# Minibinder substitutions against a Flavobacterium DUF2383 protein

The target was a DUF2383 domain-containing protein from Flavobacterium.

Target sequence: MMNKEKSIVVLNNLLEINNERIEIYETAKKVTEENDLKDLFSEFQKTSAIFKSELVEELQKMGVVPVDVARNNSLLVRLWINFKAKLIGQDREDILNTLEYNEFVAIKSYKDTLSDNLDHLTAELHIMLKSQQLLLTAHHDKVKKLGDLMLS

Starting minibinder: EELTRAELEVELNRAKRPRMFFIFQRKDIRRRGRGDDERSREVLRSIDAILRQLEKLIRELEEKLKQ

This is the structural model for those sequences.
Amino acid sequence: MMNKEKSIVVLNNLLEINNERIEIYETAKKVTEENDLKDLFSEFQKTSAIFKSELVEELQKMGVVPVDVARNNSLLVRLWINFKAKLIGQDREDILNTLEYNEFVAIKSYKDTLSDNLDHLTAELHIMLKSQQLLLTAHHDKVKKLGDLMLS
Amino acid sequence: EELTRAELEVELNRAKRPRMFFIFQRKDIRRRGRGDDERSREVLRSIDAILRQLEKLIRELEEKLKQ
């Protein structure tokens, strides 16, 4: 049986994950020199934009407006600024490793959110969110593979 | 200004992602470090300080959600 309140929290959490993804890949595009990476990062941004649209649509079906998280918490703002700044001046391998960590955290958040709320989501919603998670996993695997080439 | 319950839930989740990132980064440094250069120890101390601040924030948000 669906728990509407928990479903709304799930959708807003995943919406914010995709907001953060779009933002970090915008920074990564600005600091990387290589056009193949810029194209890959643009693909990831477009994917997250599509996911956001799907998440917003589900919130609208529930009669709610997405939560507008004011970015006012000073600790979280500082950590986010520092994380984006970490990309500046890094070479290809370091950029890819930083992005891999970020992708891993996003995927784990999806997995944990789905696992923790399995009996609170409709089957249709669960299938949609699982599909998003699997595509993010494919994106992580691309970034990891590119970053791991230096190890071999 | 007071956050709504929905805003508090989103803010709590916003705090949990950097906590997860730094926990994993700490584990990775310890696994690779074999633990002994001063630069690695300085990074680990910085991570631990960040984690303490995040844990405090998370506890505060959880308390507000109980109200």

Nothing was measured at the bench: all structures and effects on binding are a model's predictions.

## 1. P18F

Pro18, in the binder's first helix, only grazed target Leu76 and Leu79. Replacing it with phenylalanine was predicted to improve binding. The ring settled against both leucines and reached target Trp80, while binder Arg14 gained a salt bridge to target Glu20. Phenylalanine probably filled a hydrophobic patch that proline had left largely uncovered, and it also restored a backbone NH to the helix. This design became the current lead.

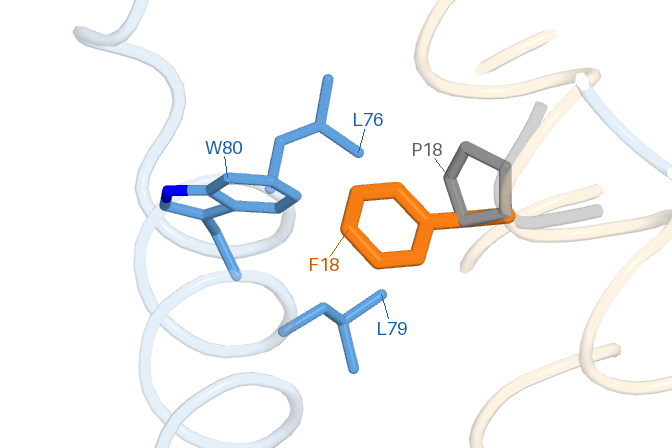
P18F beside target Leu76, Leu79 and Trp80, with the old side chain gray, the new one orange and target residues blue. Each close-up shows one of several predicted models, with close polar atoms joined by dashes; the discussion ignores those that don't recur across predictions.

## 2. E11D

Binder Glu11, also in the first helix, rested against target Leu76. Shortening it to aspartate was predicted to be harmless. Asp11 kept both the charge and the leucine contact, so the extra methylene apparently contributed little. With no gain, the substitution was not kept.

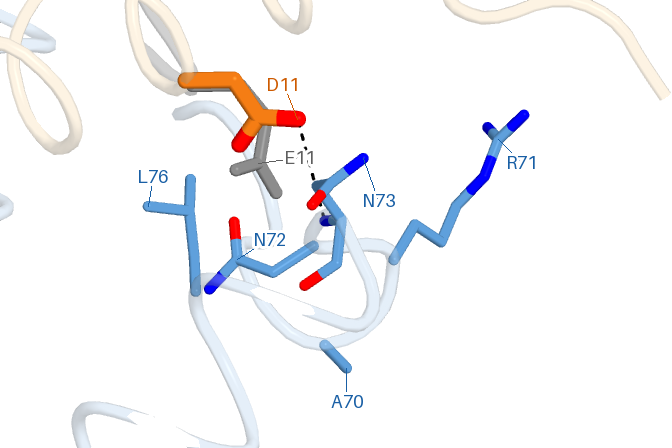
E11D with target Arg71, Asn72, Asn73 and Leu76.

## 3. E9A

Glu9 lay against target Val9 from the early part of the same helix. An alanine here made no appreciable difference to predicted binding. Its methyl group still reached the valine, suggesting that this contact needed only the base of the side chain. The current lead stayed as it was.

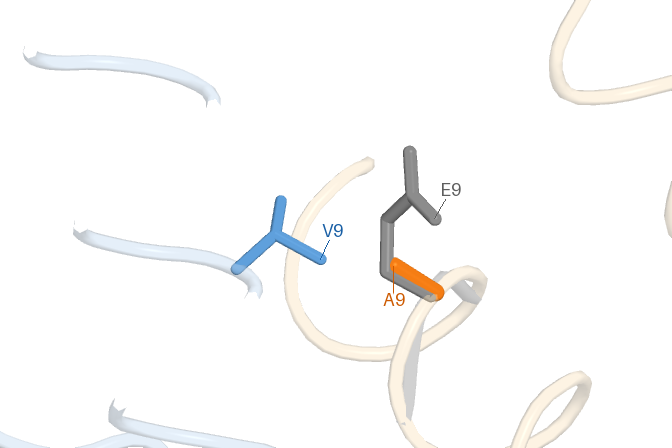
E9A next to target Val9.

## 4. A6T

Near the binder's N-terminus, Ala6 brushed target Asn12 and Val67. The model predicted a neutral effect for threonine. Thr6 and binder Glu7 both made contact with Val67, but binder Val10 lost that residue and target Glu16. The gains and losses may have cancelled, and Ala6 was retained.

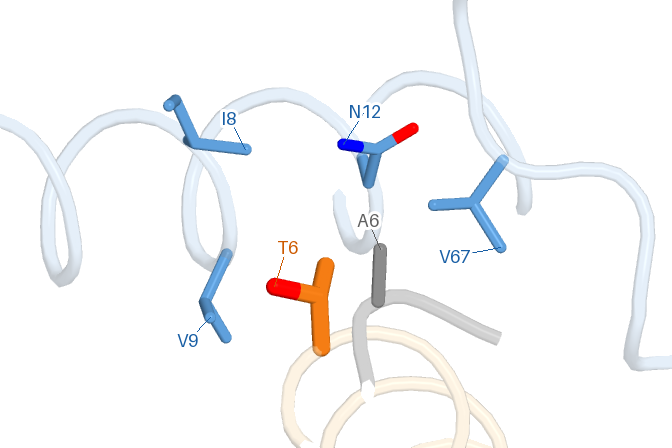
A6T among target Ile8, Val9, Asn12 and Val67.

## 5. F24V

Binder Phe24, farther along the first helix, covered target Tyr101, Phe104 and Val105. Exchanging it for valine was predicted to be harmless. The smaller side chain gave up Val105 but held both aromatic residues, which suggested that a ring was dispensable here. Valine brought no advantage and was set aside.

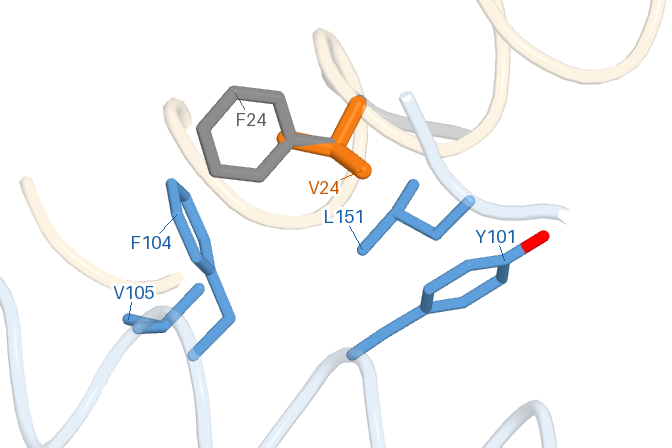
F24V facing target Tyr101, Phe104 and Val105.

## 6. A6N and R17K

This design changed Ala6, with its faint contacts to target Asn12 and Val67, together with Arg17, which lay against target Ile17 and Val105 and formed a salt bridge with target Glu20. The pair was predicted to impair binding and was dropped.

Lys17 preserved those arginine contacts, and Asn6 only skimmed the target. Elsewhere, binder Phe18 lost target Leu76, and the hydrogen bond from binder Asp28 to target Tyr101 gave way to one involving the backbone at binder Phe21. A small shift of the helix may have been responsible, but neither substitution could be singled out.

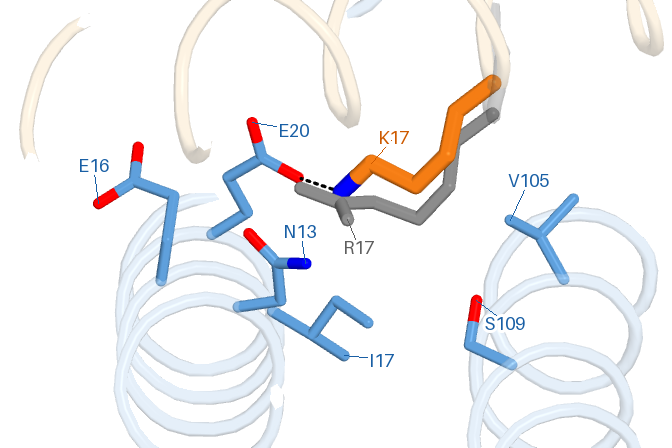
R17K with target Ile17, Glu20 and Val105.

## 7. E9K and A15G

In the current lead, Glu9 touched target Val9 and Ala15 touched target Leu76. Changing them to lysine and glycine was predicted to be harmful, so the design was discarded. Lys9 still met the valine, whereas Gly15 scarcely reached the leucine, and binder Leu54 in the second helix lost target Leu75. New polar contacts to target Asp94 and Asn97 did not compensate. Glycine removes a methyl group and tends to loosen helices, but this design could not separate that from the charge reversal.

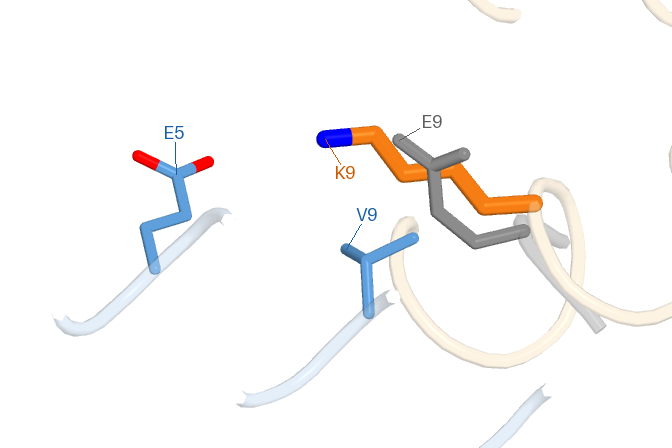
E9K near target Glu5 and Val9.

## 8. E9K

Here the lysine substitution was made alone, again replacing the glutamate beside target Val9. It was predicted to impair binding and was not kept. Lys9 retained the valine contact and even formed a salt bridge with target Glu5, so the contacts did not explain the result. Since alanine had been tolerated, the added positive charge, perhaps near target Lys6, was a likelier cause than the missing acid. E9K may therefore have accounted for the previous design's setback too.

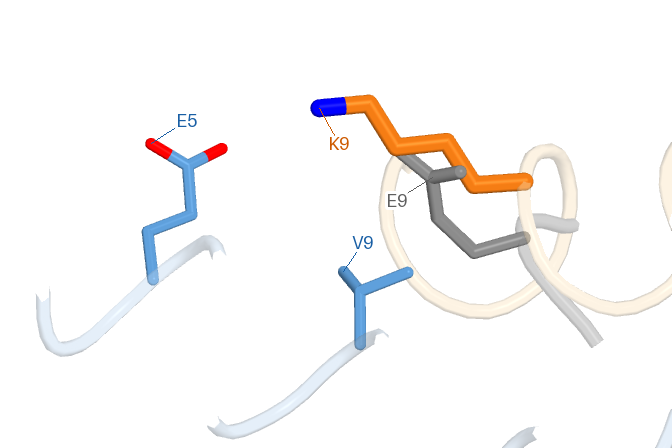
The single substitution E9K with target Glu5 and Val9.

## 9. N13Y and R14M

Binder Asn13 sat against the target's own Asn13. Its neighbor Arg14 touched target Glu16 and Leu76 and made salt bridges with target Glu16 and Glu20. Substituting both was predicted to impair binding severely, and the current lead stood.

Tyr13 added a contact with target Ile17 and a hydrogen bond to target Ser109. Met14 remained beside the glutamates but could not pair with their charges, and it lost Leu76. Putting a nonpolar side chain against this acidic patch was a plausible cause, although the bulky tyrosine could also have contributed.

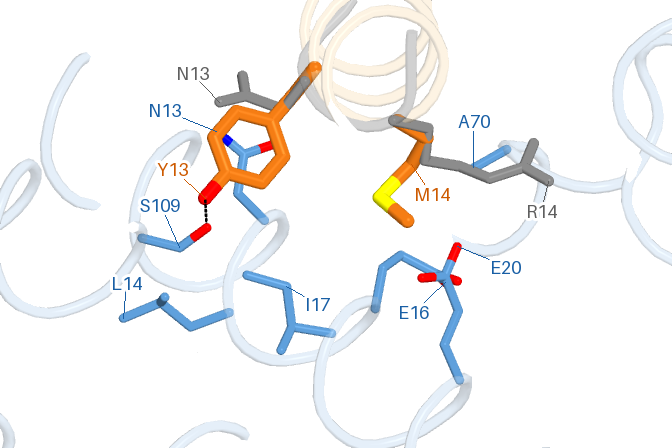
N13Y and R14M with target Asn13, Glu16, Ile17, Glu20 and Ser109.

## 10. R17Y

Binder Arg17 spanned target Ile17 and Val105 while pairing with target Glu20. Tyrosine in its place was predicted to be very harmful and was rejected. Tyr17 kept the hydrophobic contacts and hydrogen-bonded to target Asn102, but the salt bridge disappeared. Distant contacts also went, including those of binder Gln53 with target Arg78 and binder Leu54 with target Leu75. The rigid ring may have fitted poorly where a flexible chain had lain, displacing the binder.

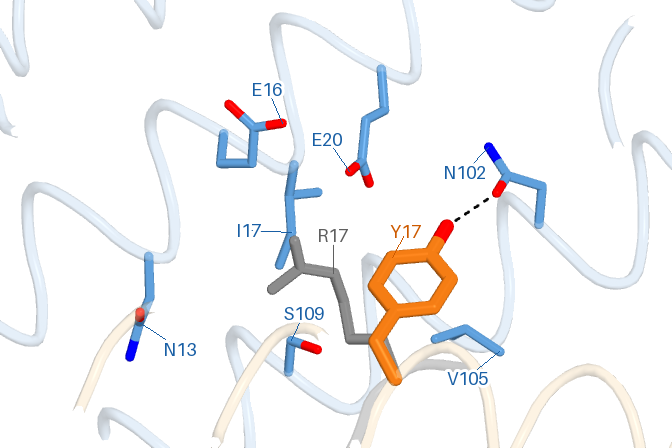
R17Y among target Ile17, Glu20, Asn102 and Val105.

## 11. F21L

Midway along the first helix, binder Phe21 contacted target Phe83 and Tyr101. The model predicted that leucine would be helpful. Though smaller, Leu21 kept both partners and added target Asn102 and Val105. Binder Phe22 now reached Phe83 and binder Gln25 reached target Lys86, although binder Phe18 lost target Leu79. The branched side chain probably fitted better between the target's rings, letting this stretch of helix sit closer. This design, carrying P18F and F21L, became the current lead.

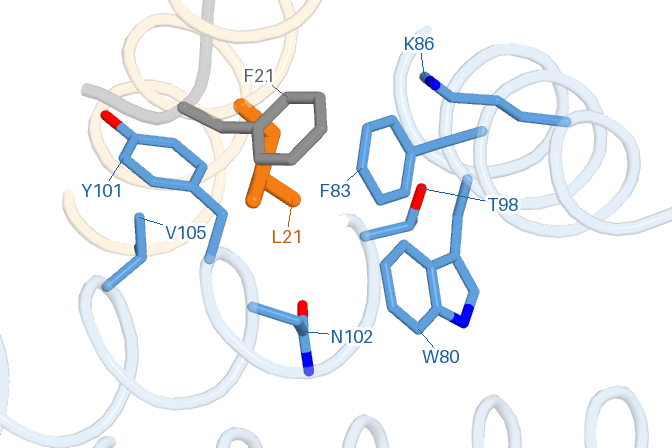
F21L surrounded by target Trp80, Phe83, Tyr101, Asn102 and Val105.

## 12. E11D

In the current lead, binder Glu11 touched target Asn73 and hydrogen-bonded to it. Aspartate was again predicted to leave binding about the same. Asp11 lost the asparagine and leaned on target Leu76 instead, implying that the hydrogen bond was worth little. Glutamate stayed.

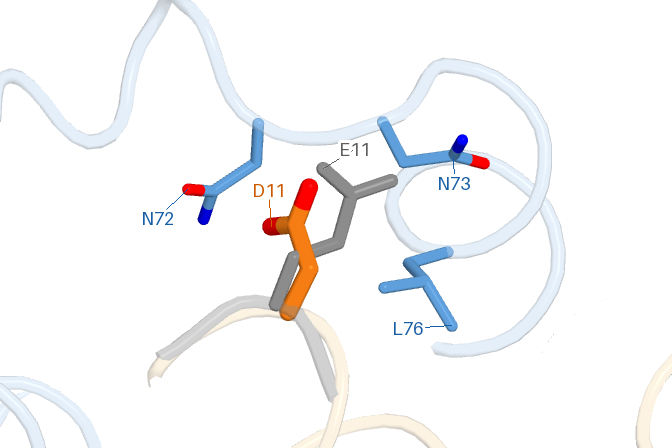
E11D with target Asn72, Asn73 and Leu76.

## 13. V10N

Binder Val10 was in contact with target Asn12 and Val69. A switch to asparagine was predicted to be harmless. Asn10 traded those contacts for a hydrogen bond to the backbone of target Val9, and binder Glu9 gained a salt bridge with target Lys6. Polar interactions seemed to make up for the lost packing without surpassing it, and the substitution was not carried forward.

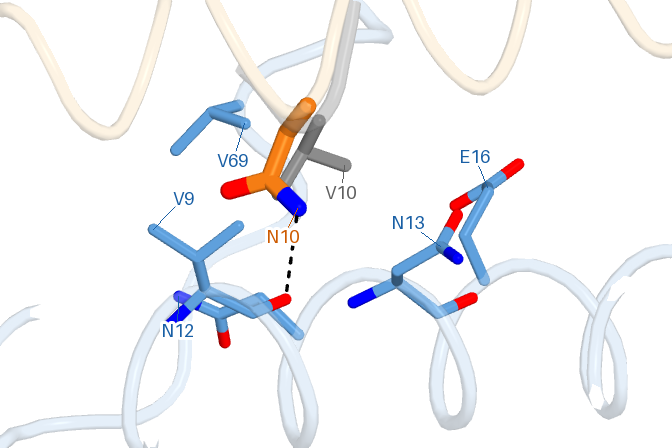
V10N near target Val9, Asn12 and Val69.

## 14. F24Y

At this stage binder Phe24 rested on target Tyr101. Adding a hydroxyl to the ring had no notable predicted effect on binding. Tyr24 made the same contact, and its hydroxyl found no hydrogen-bond partner on the target. Together with the valine result, this suggested a tolerant position. Phenylalanine was retained.

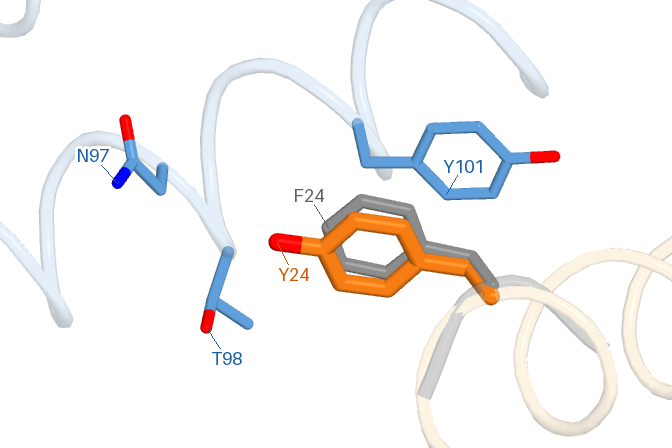
F24Y with target Asn97, Thr98 and Tyr101.

## 15. Q25H

Gln25, next along the binder helix, lay against target Lys86. Histidine was predicted to be neither helpful nor harmful. It kept the lysine contact, presumably because either polar side chain could lie along that long, flexible residue. The current lead was unchanged.

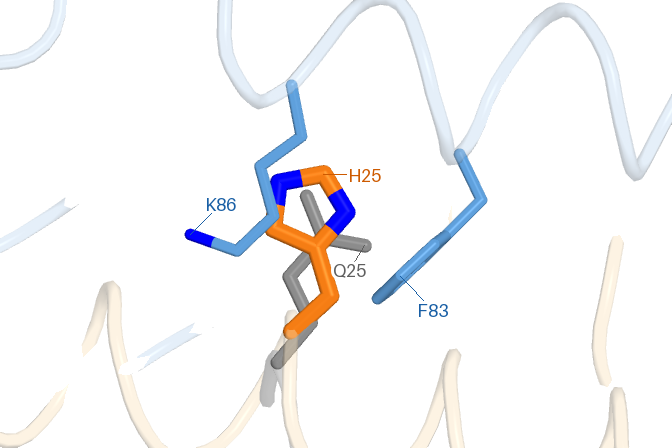
Q25H beside target Phe83 and Lys86.

## 16. R32K

At the far end of the first helix, binder Arg32 formed a salt bridge with target Asp94. Predicted binding held steady with lysine. Lys32 made the same bridge, so either positive group appeared to serve. Arginine remained in place.

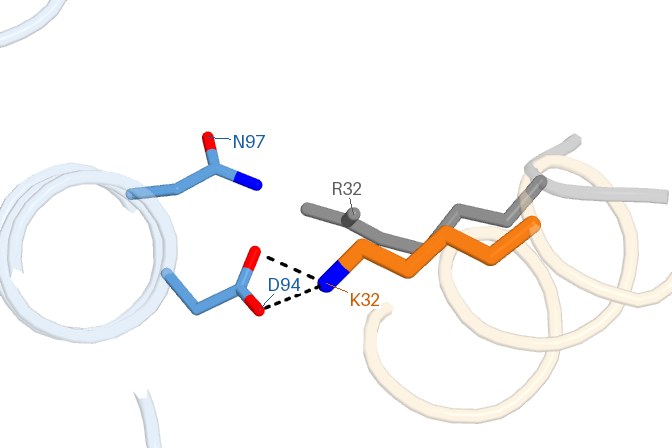
R32K with target Asp94 and Asn97.

## 17. L3R and R17E

Leu3, in the binder's N-terminal loop, touched target Asn72. Binder Arg17 lay across target Ile17, Val105 and Ser109, with a hydrogen bond to target Asn13 and a salt bridge to target Glu20. Changing both was predicted to improve binding, and this design became the current lead.

Arg3 made no lasting contact with the target. Glu17 stayed against Val105 and Ser109 and hydrogen-bonded to the serine, but it lost the salt bridge and sat near the like charge of target Asp112. Binder Ala6, Glu7 and Val10 all gained contact with target Val9. The start of the helix may have found a better seat, though the contacts offered no clear explanation and neither substitution was tested alone. The bridge from position 17 to Glu20 was evidently dispensable in this setting.

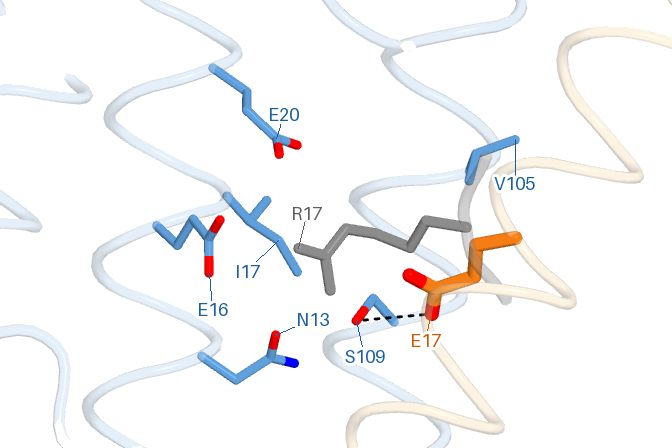
R17E with target Asn13, Ile17, Glu20, Val105 and Ser109.

## The resulting binder

The best design overall carried L3R, R17E, P18F and F21L. It was predicted to bind far better than the starting minibinder, and its interface was modelled with confidence.

Final sequence: EERTRAELEVELNRAKEFRMLFIFQRKDIRRRGRGDDERSREVLRSIDAILRQLEKLIRELEEKLKQ

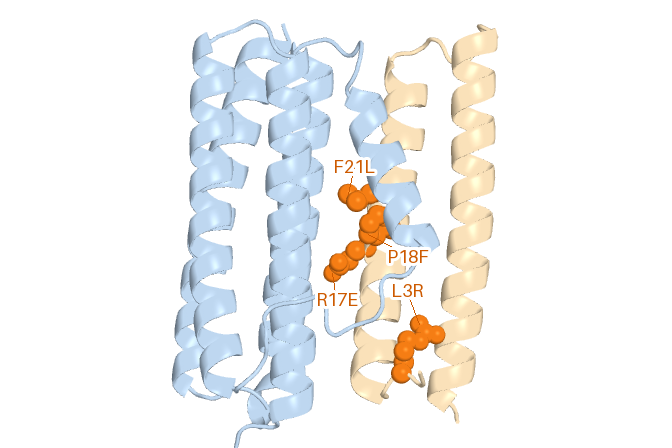
The whole final complex, with the target pale blue, the binder pale orange and the side chains that differ from the start as orange spheres.

## What the predictions favor

The predictions favored a hydrophobic center on the binder's first helix. Position 18 did better with a large aromatic side chain than with proline against target Leu76, Leu79 and Trp80. Position 21 preferred leucine to phenylalanine among target Trp80, Phe83, Tyr101 and Val105. Binder Met20 and Phe22 extended this surface, and Ile50, Leu54 and Leu57 in the second helix covered target Leu76 and Leu79, though none of these five was varied.

Charged residues flanked that center. Binder Arg14 paired with target Glu20 and looked worth keeping, although it was only replaced alongside N13Y. Arginine or lysine at binder position 32 suited target Asp94. Position 17 fared best as glutamate, hydrogen-bonded to target Ser109, but that result was shared with L3R. Binder positions 6, 10, 11, 24 and 25 accepted the single substitutions tried without any predicted gain.

The predictions argued against tyrosine at binder position 17 and against lysine at position 9, where glutamate or alanine served. They also disfavored N13Y with R14M, and A6N with R17K. A new salt bridge or hydrogen bond was no guarantee of better predicted binding, and the gains traceable to single substitutions came from fitting nonpolar side chains to the target's hydrophobic surface.